# Fitting an antibody to a Bacillus group-specific protein

A lysine projects from a helix of the target, a group-specific protein from Bacillus, offering both a positive tip and a greasy stem. Nearby lie an arginine, hydrophobic side chains and a patch of strands.

Target sequence: MKVLEKKIKKMMMDLKYLMNHGEVDMDIADVRYQKMLFVALEATGKDYTLHLHEQDKSFLSVSLV

Starting antibody Fv: VH: QVQLVQSGAEVKKPGSSVKVSCKASGGTFSDFDPSWVRQAPGQGLEWMGWILSEEGVTNYAQKFQGRVIITADESSNTAYMELNSLKSEDTAVYYCAKEGSTVTSSGYYEWRTIFDIWGQGTMVTVSS VL: DIVLTQTPLSLPVSLGDQASISCRSSQSLLNSNGITYLHWYLQKPGQSPKLLIYKVSNRFSGVPDRFSGSGSGTDFTLKISRVEAEDLGVYFCSQSYTPLKTTFGAGTKLELK

Co-folded model of the target and the binder:
């Protein structure tokens, strides 16, 4: 329960950052977290793209179109 | 060698519900987050949805939203698909399917929604 | 809401023929990361679908080299250089360009004349 609550809070922070700055980075290895965030992002109706972070390939970058 | 084994065939009346199970066995994978795909007789494949078993997060195709409930028991590596308010048009073989392993640093990036292992299918017949 | 259109819906062949199956997407399946998310499955009679080719042209483990995939953007082709009896069945293309979900083509039935 506390682990899921932390995941939800982190997801809310990442979504807020994405909406404010048009881009957000996340751990490329955390596929389950990525899917959680993308479900929420799909609900907004906004278009987005995924790419490897240019400077640090341990991150996946999400950009609003 | 991972295998997905599904529950047996079912015959249902219109208006009832069905719950199909899918158990992962064999191999060494730690998580089981399947999709459900159905195929009406002589028809193509329709993706229904998936679940993140630990988190309980689901994603459903719009066509099935409100009628399908996908659940999972992570400790037994078993997922379930329940379809409510059955109609004759729901007569189909129901498959569970596993996305490919995410063994690289670009897991979801490389293997997004590509099904490498399928269950044997469960025939659900809806008739009066 | 990406639509995949397969042609033909039925492809009668003789054993040893070359076969060619088309899949056309309603929009480009090329992602900005350089990956094209178009895949092929084979469903033999009475069996579950099995992955054949992923990301346009990559043969999945155990798939014979007589199968090849090609194409780009919106137009894709699966070719079988010499059809064998074990190749008969229904071929489906699928796309995973749309995150979190997939759609399938209607299928192409490869069958004997």
């Amino acid at each position: 329960m506390k682990v899921l609550e932390k995941k939800i809070k982190k997801m809310m922070m990442d979504l807020k950052y994405l909406m404010n700055h048009g881009e957000v980075d996340m751990d490329i290895a955390d596929v389950r977290y990525q899917k959680m965030l993308f479900v929420a992002l799909e609900a907004t109706g906004k278009d987005y793209t995924l790419h490897l972070h240019e400077q640090d390939k341990s991150f996946l970058s999400v950009s609003l179109v | 060698q991972v295998q997905l084994v599904q529950s047996g065939a079912e015959v249902k009346k219109p208006g009832s519900s069905v719950k199909v199970s899918c158990k992962a066995s064999g191999g060494t994978f730690s998580d089981f987050d399947p999709s459900w795909v159905r195929q009406a007789p002589g028809q193509g494949l329709e993706w229904m949805g998936w679940i993140l078993s630990e988190e309980g997060v689901t994603n459903y195709a719009q066509k099935f939203q409100g009628r399908v409930i996908i659940t999972a028991d992570e400790s037994s590596n078993t997922a379930y698909m329940e379809l409510n308010s059955l109609k004759s048009e729901d007569t189909a073989v129901y498959y569970c399917a596993k996305e490919g392993s995410t063994v690289t640093s670009s897991g979801y990036y490389e293997w997004r929604t590509i099904f490498d292992i399928w269950g044997q299918g469960t025939m659900v017949t809806v008739s009066s | 809401d990406i639509v995949l259109t397969q042609t033909p819906l039925s492809l009668p062949v003789s054993l040893g023929d070359q076969a060619s199956i088309s899949c056309r997407s309603s929009q480009s399946l090329l992602n900005s990361n350089g990956i094209t998310y178009l895949h092929w499955y084979l469903q033999k009679p009475g069996q579950s679908p099995k992955l054949l080719i992923y990301k346009v042209s990559n043969r999945f483990s155990g798939v014979p080299d007589r199968f090849s995939g090609s194409g780009s953007g919106t137009d894709f082709t699966l070719k079988i250089s010499r059809v064998e009896a074990e190749d008969l069945g229904v071929y489906f293309c699928s796309q995973s360009y749309t995150p979190l979900k997939t759609t399938f083509g209607a299928g192409t039935k490869l069958e004997l004349k």

All structures and binding effects here are computed by a model, with none measured in a laboratory. Numbering is sequential along each chain. H: and L: mark the antibody's heavy and light chains, and target residues have no prefix, so our lysine is K35. Each candidate is compared with the reference, the best design so far.

## The heavy-chain loops

What does H:Y108E + H:R112Y do in CDR-H3?

Result: Predicted binding is essentially unchanged, and the reference stays. H:Y108 only grazes V31 and Q34, the glutamate loses that touch, and position H:112 has no lasting contact either way. Elsewhere, H:E54 gains a salt bridge to K7 and H:Y109 meets A29, while L:L100 leaves K35.

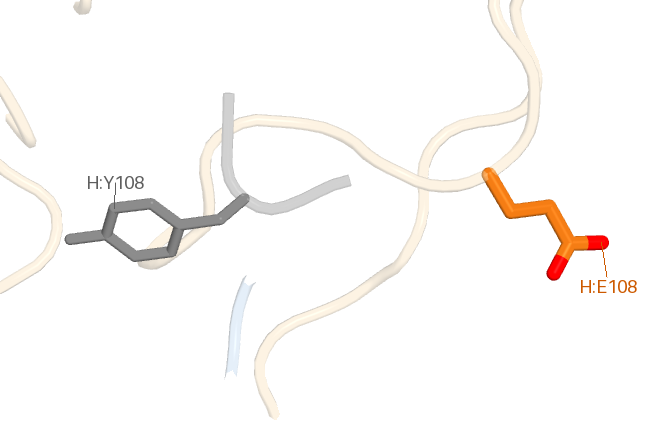
H:Y108E, with the old binder laid onto the new pose and no target residue near enough to draw; close-ups show old side chains gray, new ones orange and target residues blue. These views use one predicted model apiece and draw its polar contacts as dashes; a bond that most other predictions lack is treated as absent in the text.

How does H:D33Y fare in CDR-H1?

Result: It is predicted to impair binding and is dropped. The aspartate forms a salt bridge with R32, whereas tyrosine merely rests against V31 and R32. H:Y109 gains I28, and H:E55 loses M36. The ring's contacts probably cannot replace the charge pair.

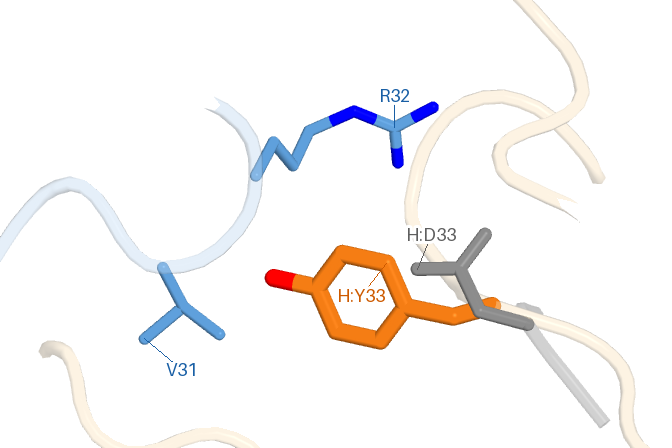
H:D33Y with target V31 and R32.

What follows from H:L52D + H:S105I?

Result: This candidate is far less likely to bind, by the model, and is discarded. H:L52 in CDR-H2 lies against K35 and M36, while H:S105 in CDR-H3 has no regular partner. The candidate cannot be placed reliably. Putting a charge on a greasy surface is a plausible cause, but neither edit is isolated.

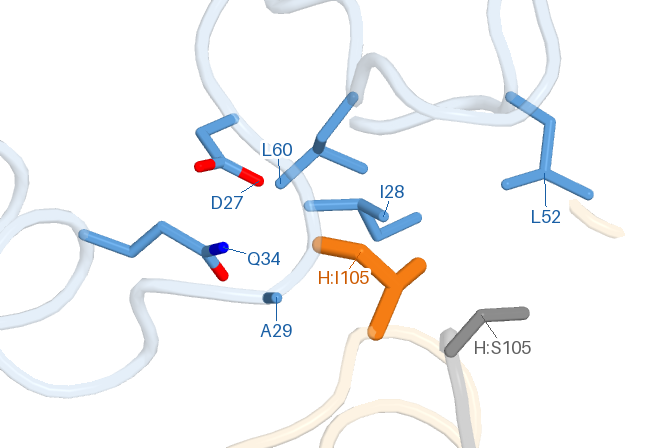
H:S105I laid onto the reference pose, with target D27, I28, A29, Q34, L52 and L60.

And H:E99T, in CDR-H3?

Result: The edit is predicted to impair binding severely, so the glutamate stays. It forms a salt bridge with K35, and with threonine the model finds no dependable arrangement. A short, neutral side chain presumably leaves the lysine's charge unanswered.

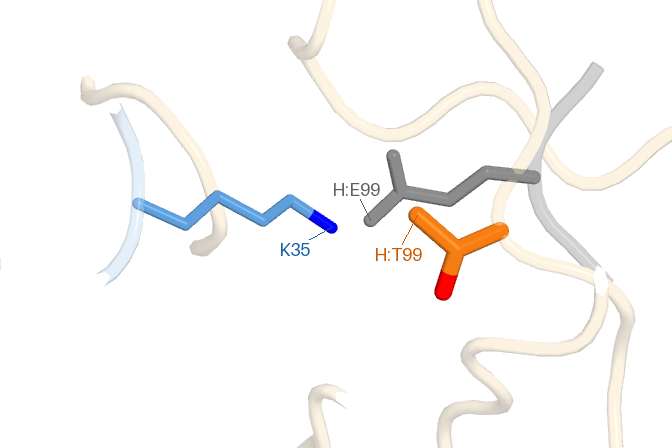
H:E99T laid onto the reference pose, with target K35.

What about H:D33E + H:Y108T?

Result: Predicted binding holds level, and the reference stands. The longer acid keeps the bridge to R32 and adds one to K35, while H:T108 brushes target L52 instead of V31 and Q34. The pose shifts: H:Y109 meets I28 and hydrogen-bonds to Q34, H:W111 reaches L50, and L:L100 leaves K35. Either acid seems workable at H:33, though the new contacts bring no net gain.

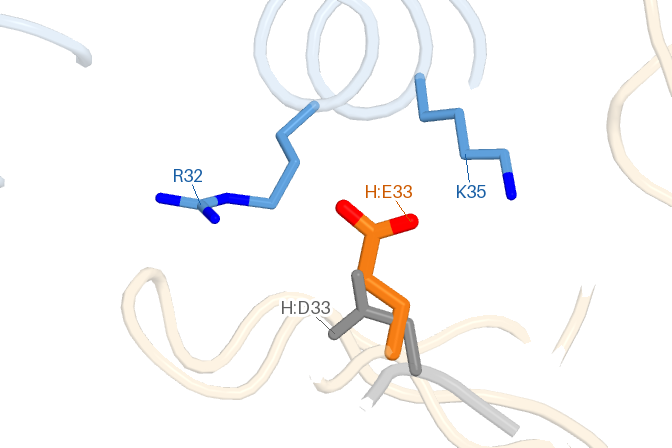
H:D33E with target R32 and K35.

Does H:S105G change anything?

Result: The candidate is about as likely to bind, by the model, and is not kept. Neither serine nor glycine holds a contact with the target, although H:Y109 picks up I28.

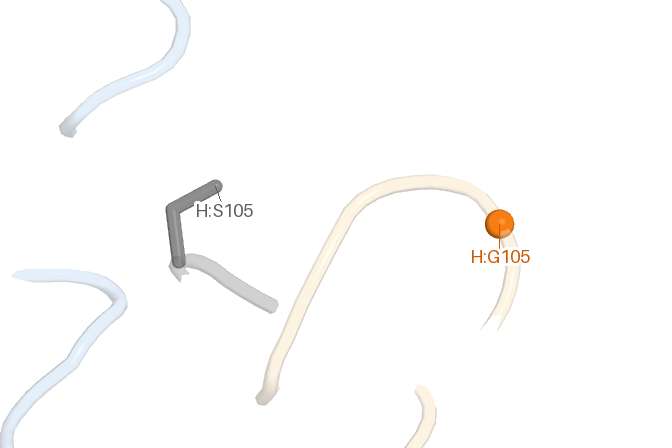
H:S105G, with the old binder laid onto the new pose and no target residue in range.

What if the edit is H:S105D?

Result: Predicted binding is again unchanged, as is the reference. The aspartate finds no partner, though L:N33 now meets target L52. This position appears to tolerate small side chains, charged or not.

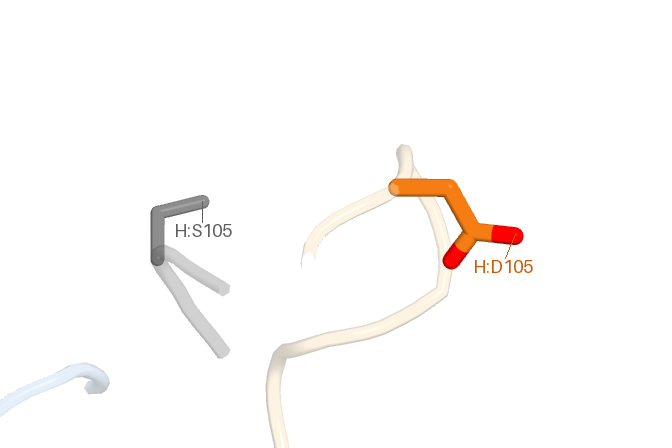
H:S105D, with the old binder laid onto the new pose and no target residue nearby.

## The leucines of CDR-L3 and CDR-H2

How does L:L100M fare?

Result: It is predicted to impair binding, and leucine remains. L:L100 sits against K35, F38, V39 and E42, whereas the methionine candidate has no trustworthy placement. Both are hydrophobic, so leucine's branched shape may be what matters.

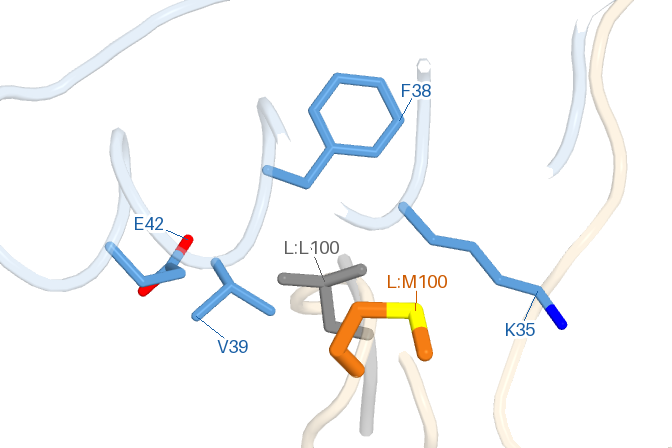
L:L100M with target K35, F38, V39 and E42.

What does H:L52Y do?

Result: The candidate is much less likely to bind, by the model, and is set aside. Leucine nestles against K35 and M36, but with tyrosine no convincing complex emerges. Taken with the earlier aspartate, this suggests a spot suited to a medium-sized aliphatic side chain.

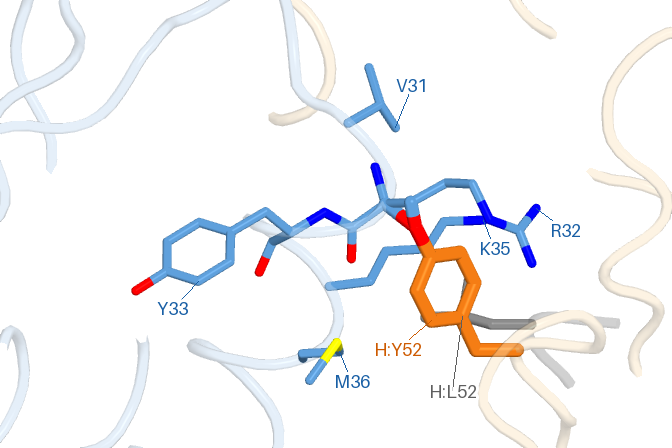
H:L52Y with target V31, R32, Y33, K35 and M36.

## The light-chain loops and CDR-H3

What happens with L:S32Y in CDR-L1?

Result: It is predicted to improve binding and becomes the reference. Serine only skims L50, while tyrosine lies against L50, H51 and L60 on the target's strands. A broad ring probably covers this largely hydrophobic patch as serine cannot. The gain comes even though L:L100 loses K35.

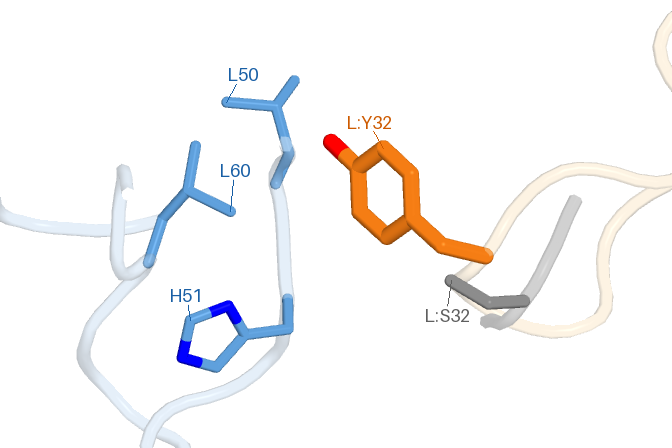
L:S32Y, with the old binder laid onto the new pose, beside target L50, H51 and L60.

And L:Y97F, in CDR-L3?

Result: Predicted binding stays about the same, so tyrosine is retained. Neither ring engages the target consistently, which may be why the hydroxyl matters little.

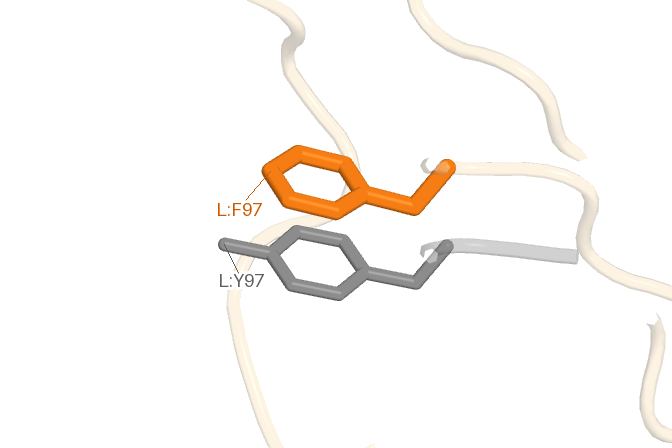
L:Y97F, with no target residue close enough to draw.

What comes of H:T113Y + L:P99I?

Result: The pair is predicted to improve binding, and both edits enter the reference. In CDR-L3, proline contacts F38, while isoleucine spreads across V31, Q34, K35 and F38. In CDR-H3, threonine has no steady partner, while tyrosine lightly touches K35. L:Y32 also gains target L52. Fuller nonpolar cover of the helix is a likely explanation, but neither edit can take the credit alone.

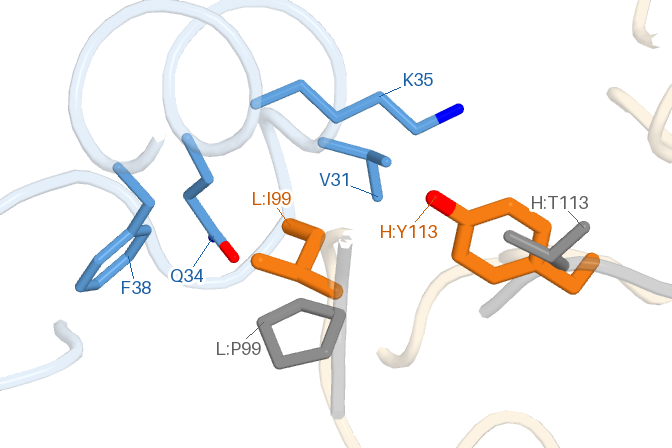
L:P99I and H:T113Y with target V31, Q34, K35 and F38.

How about the neighboring L:T98L?

Result: This candidate is less likely to bind, by the model, and is dropped. Neither residue keeps a target contact, but L:I99 loses V31. The effect may be indirect, through the shape of the loop.

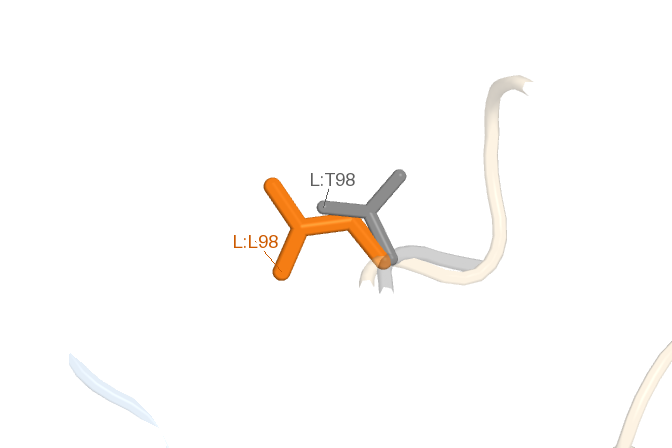
L:T98L, with no target residue within drawing range.

What does H:Y109I do in CDR-H3?

Result: It is predicted to improve binding and is carried into the reference. Tyrosine has no lasting contact at this stage, and isoleucine just brushes A29 and V31. A compact hydrophobe may suit those small nonpolar residues, though such faint contacts hardly explain the gain.

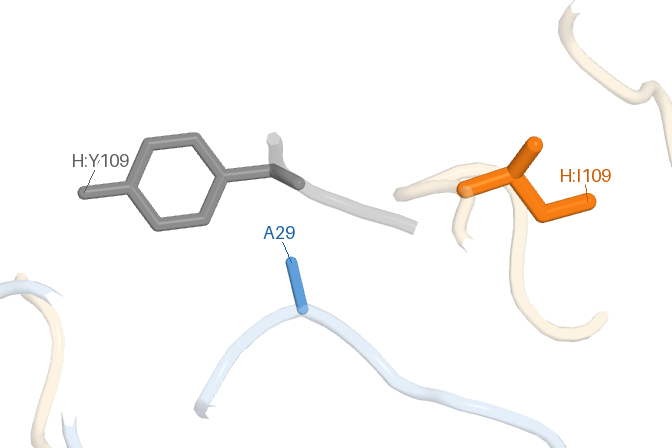
H:Y109I, with the old binder laid onto the new pose, beside target A29.

How does L:L100M fare on this reference?

Result: Here it is predicted to impair binding sharply, and leucine stays. Methionine keeps F38 and V39 but loses E42. H:Y113 also leaves K35, and L:Y32 leaves target L52. Leucine's shape again seems important, perhaps for seating the wider interface.

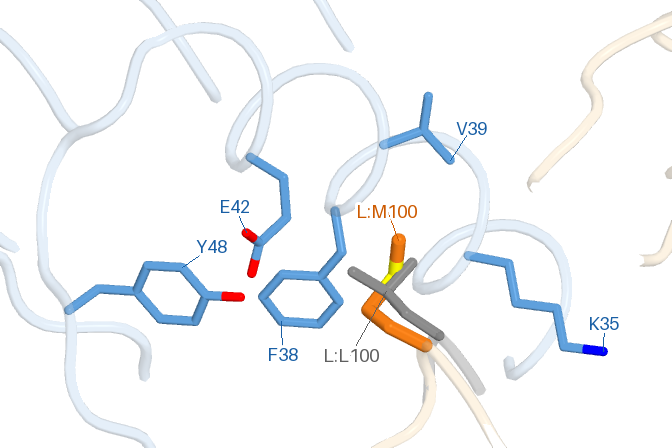
L:L100M with target K35, F38, V39, E42 and Y48.

## The whole interface

The best design carries L:S32Y + H:T113Y + L:P99I + H:Y109I. By the model, it is far more likely to bind than the start, and its interface is confidently predicted.

Final sequence: VH: QVQLVQSGAEVKKPGSSVKVSCKASGGTFSDFDPSWVRQAPGQGLEWMGWILSEEGVTNYAQKFQGRVIITADESSNTAYMELNSLKSEDTAVYYCAKEGSTVTSSGYIEWRYIFDIWGQGTMVTVSS VL: DIVLTQTPLSLPVSLGDQASISCRSSQSLLNYNGITYLHWYLQKPGQSPKLLIYKVSNRFSGVPDRFSGSGSGTDFTLKISRVEAEDLGVYFCSQSYTILKTTFGAGTKLELK

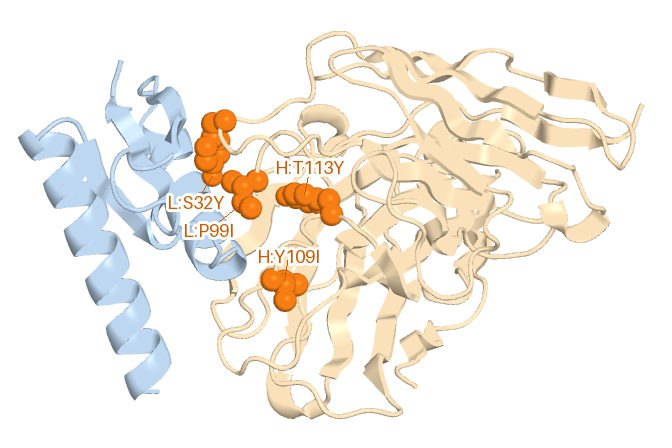
The final complex, with the target pale blue, the binder pale orange and the changed side chains as orange spheres.

What does this target want from a binder? The predictions favor acids facing its basic residues: H:E99 for K35, and an aspartate or glutamate at H:33 for R32. In the final model, H:D31 also pairs with R32, and H:E55 with K7 and R32, though neither is tested by an edit.

Around those charges, the predictions favor well-fitted hydrophobes. H:L52 covers K35 and M36, L:L100 covers F38, V39 and E42, and the unedited H:W50 meets K35 and V39. L:I99 and H:Y113, favored as a pair, flank K35. The strand patch suits an aromatic at L:32, whose tyrosine ends up against I28, L50, H51, L52 and L60. Isoleucine is preferred to tyrosine at H:109.

The predictions argue against removing the acid at H:33 or H:99, placing a bulky ring or probably a charge at H:52, using methionine at L:100, and putting leucine at L:98.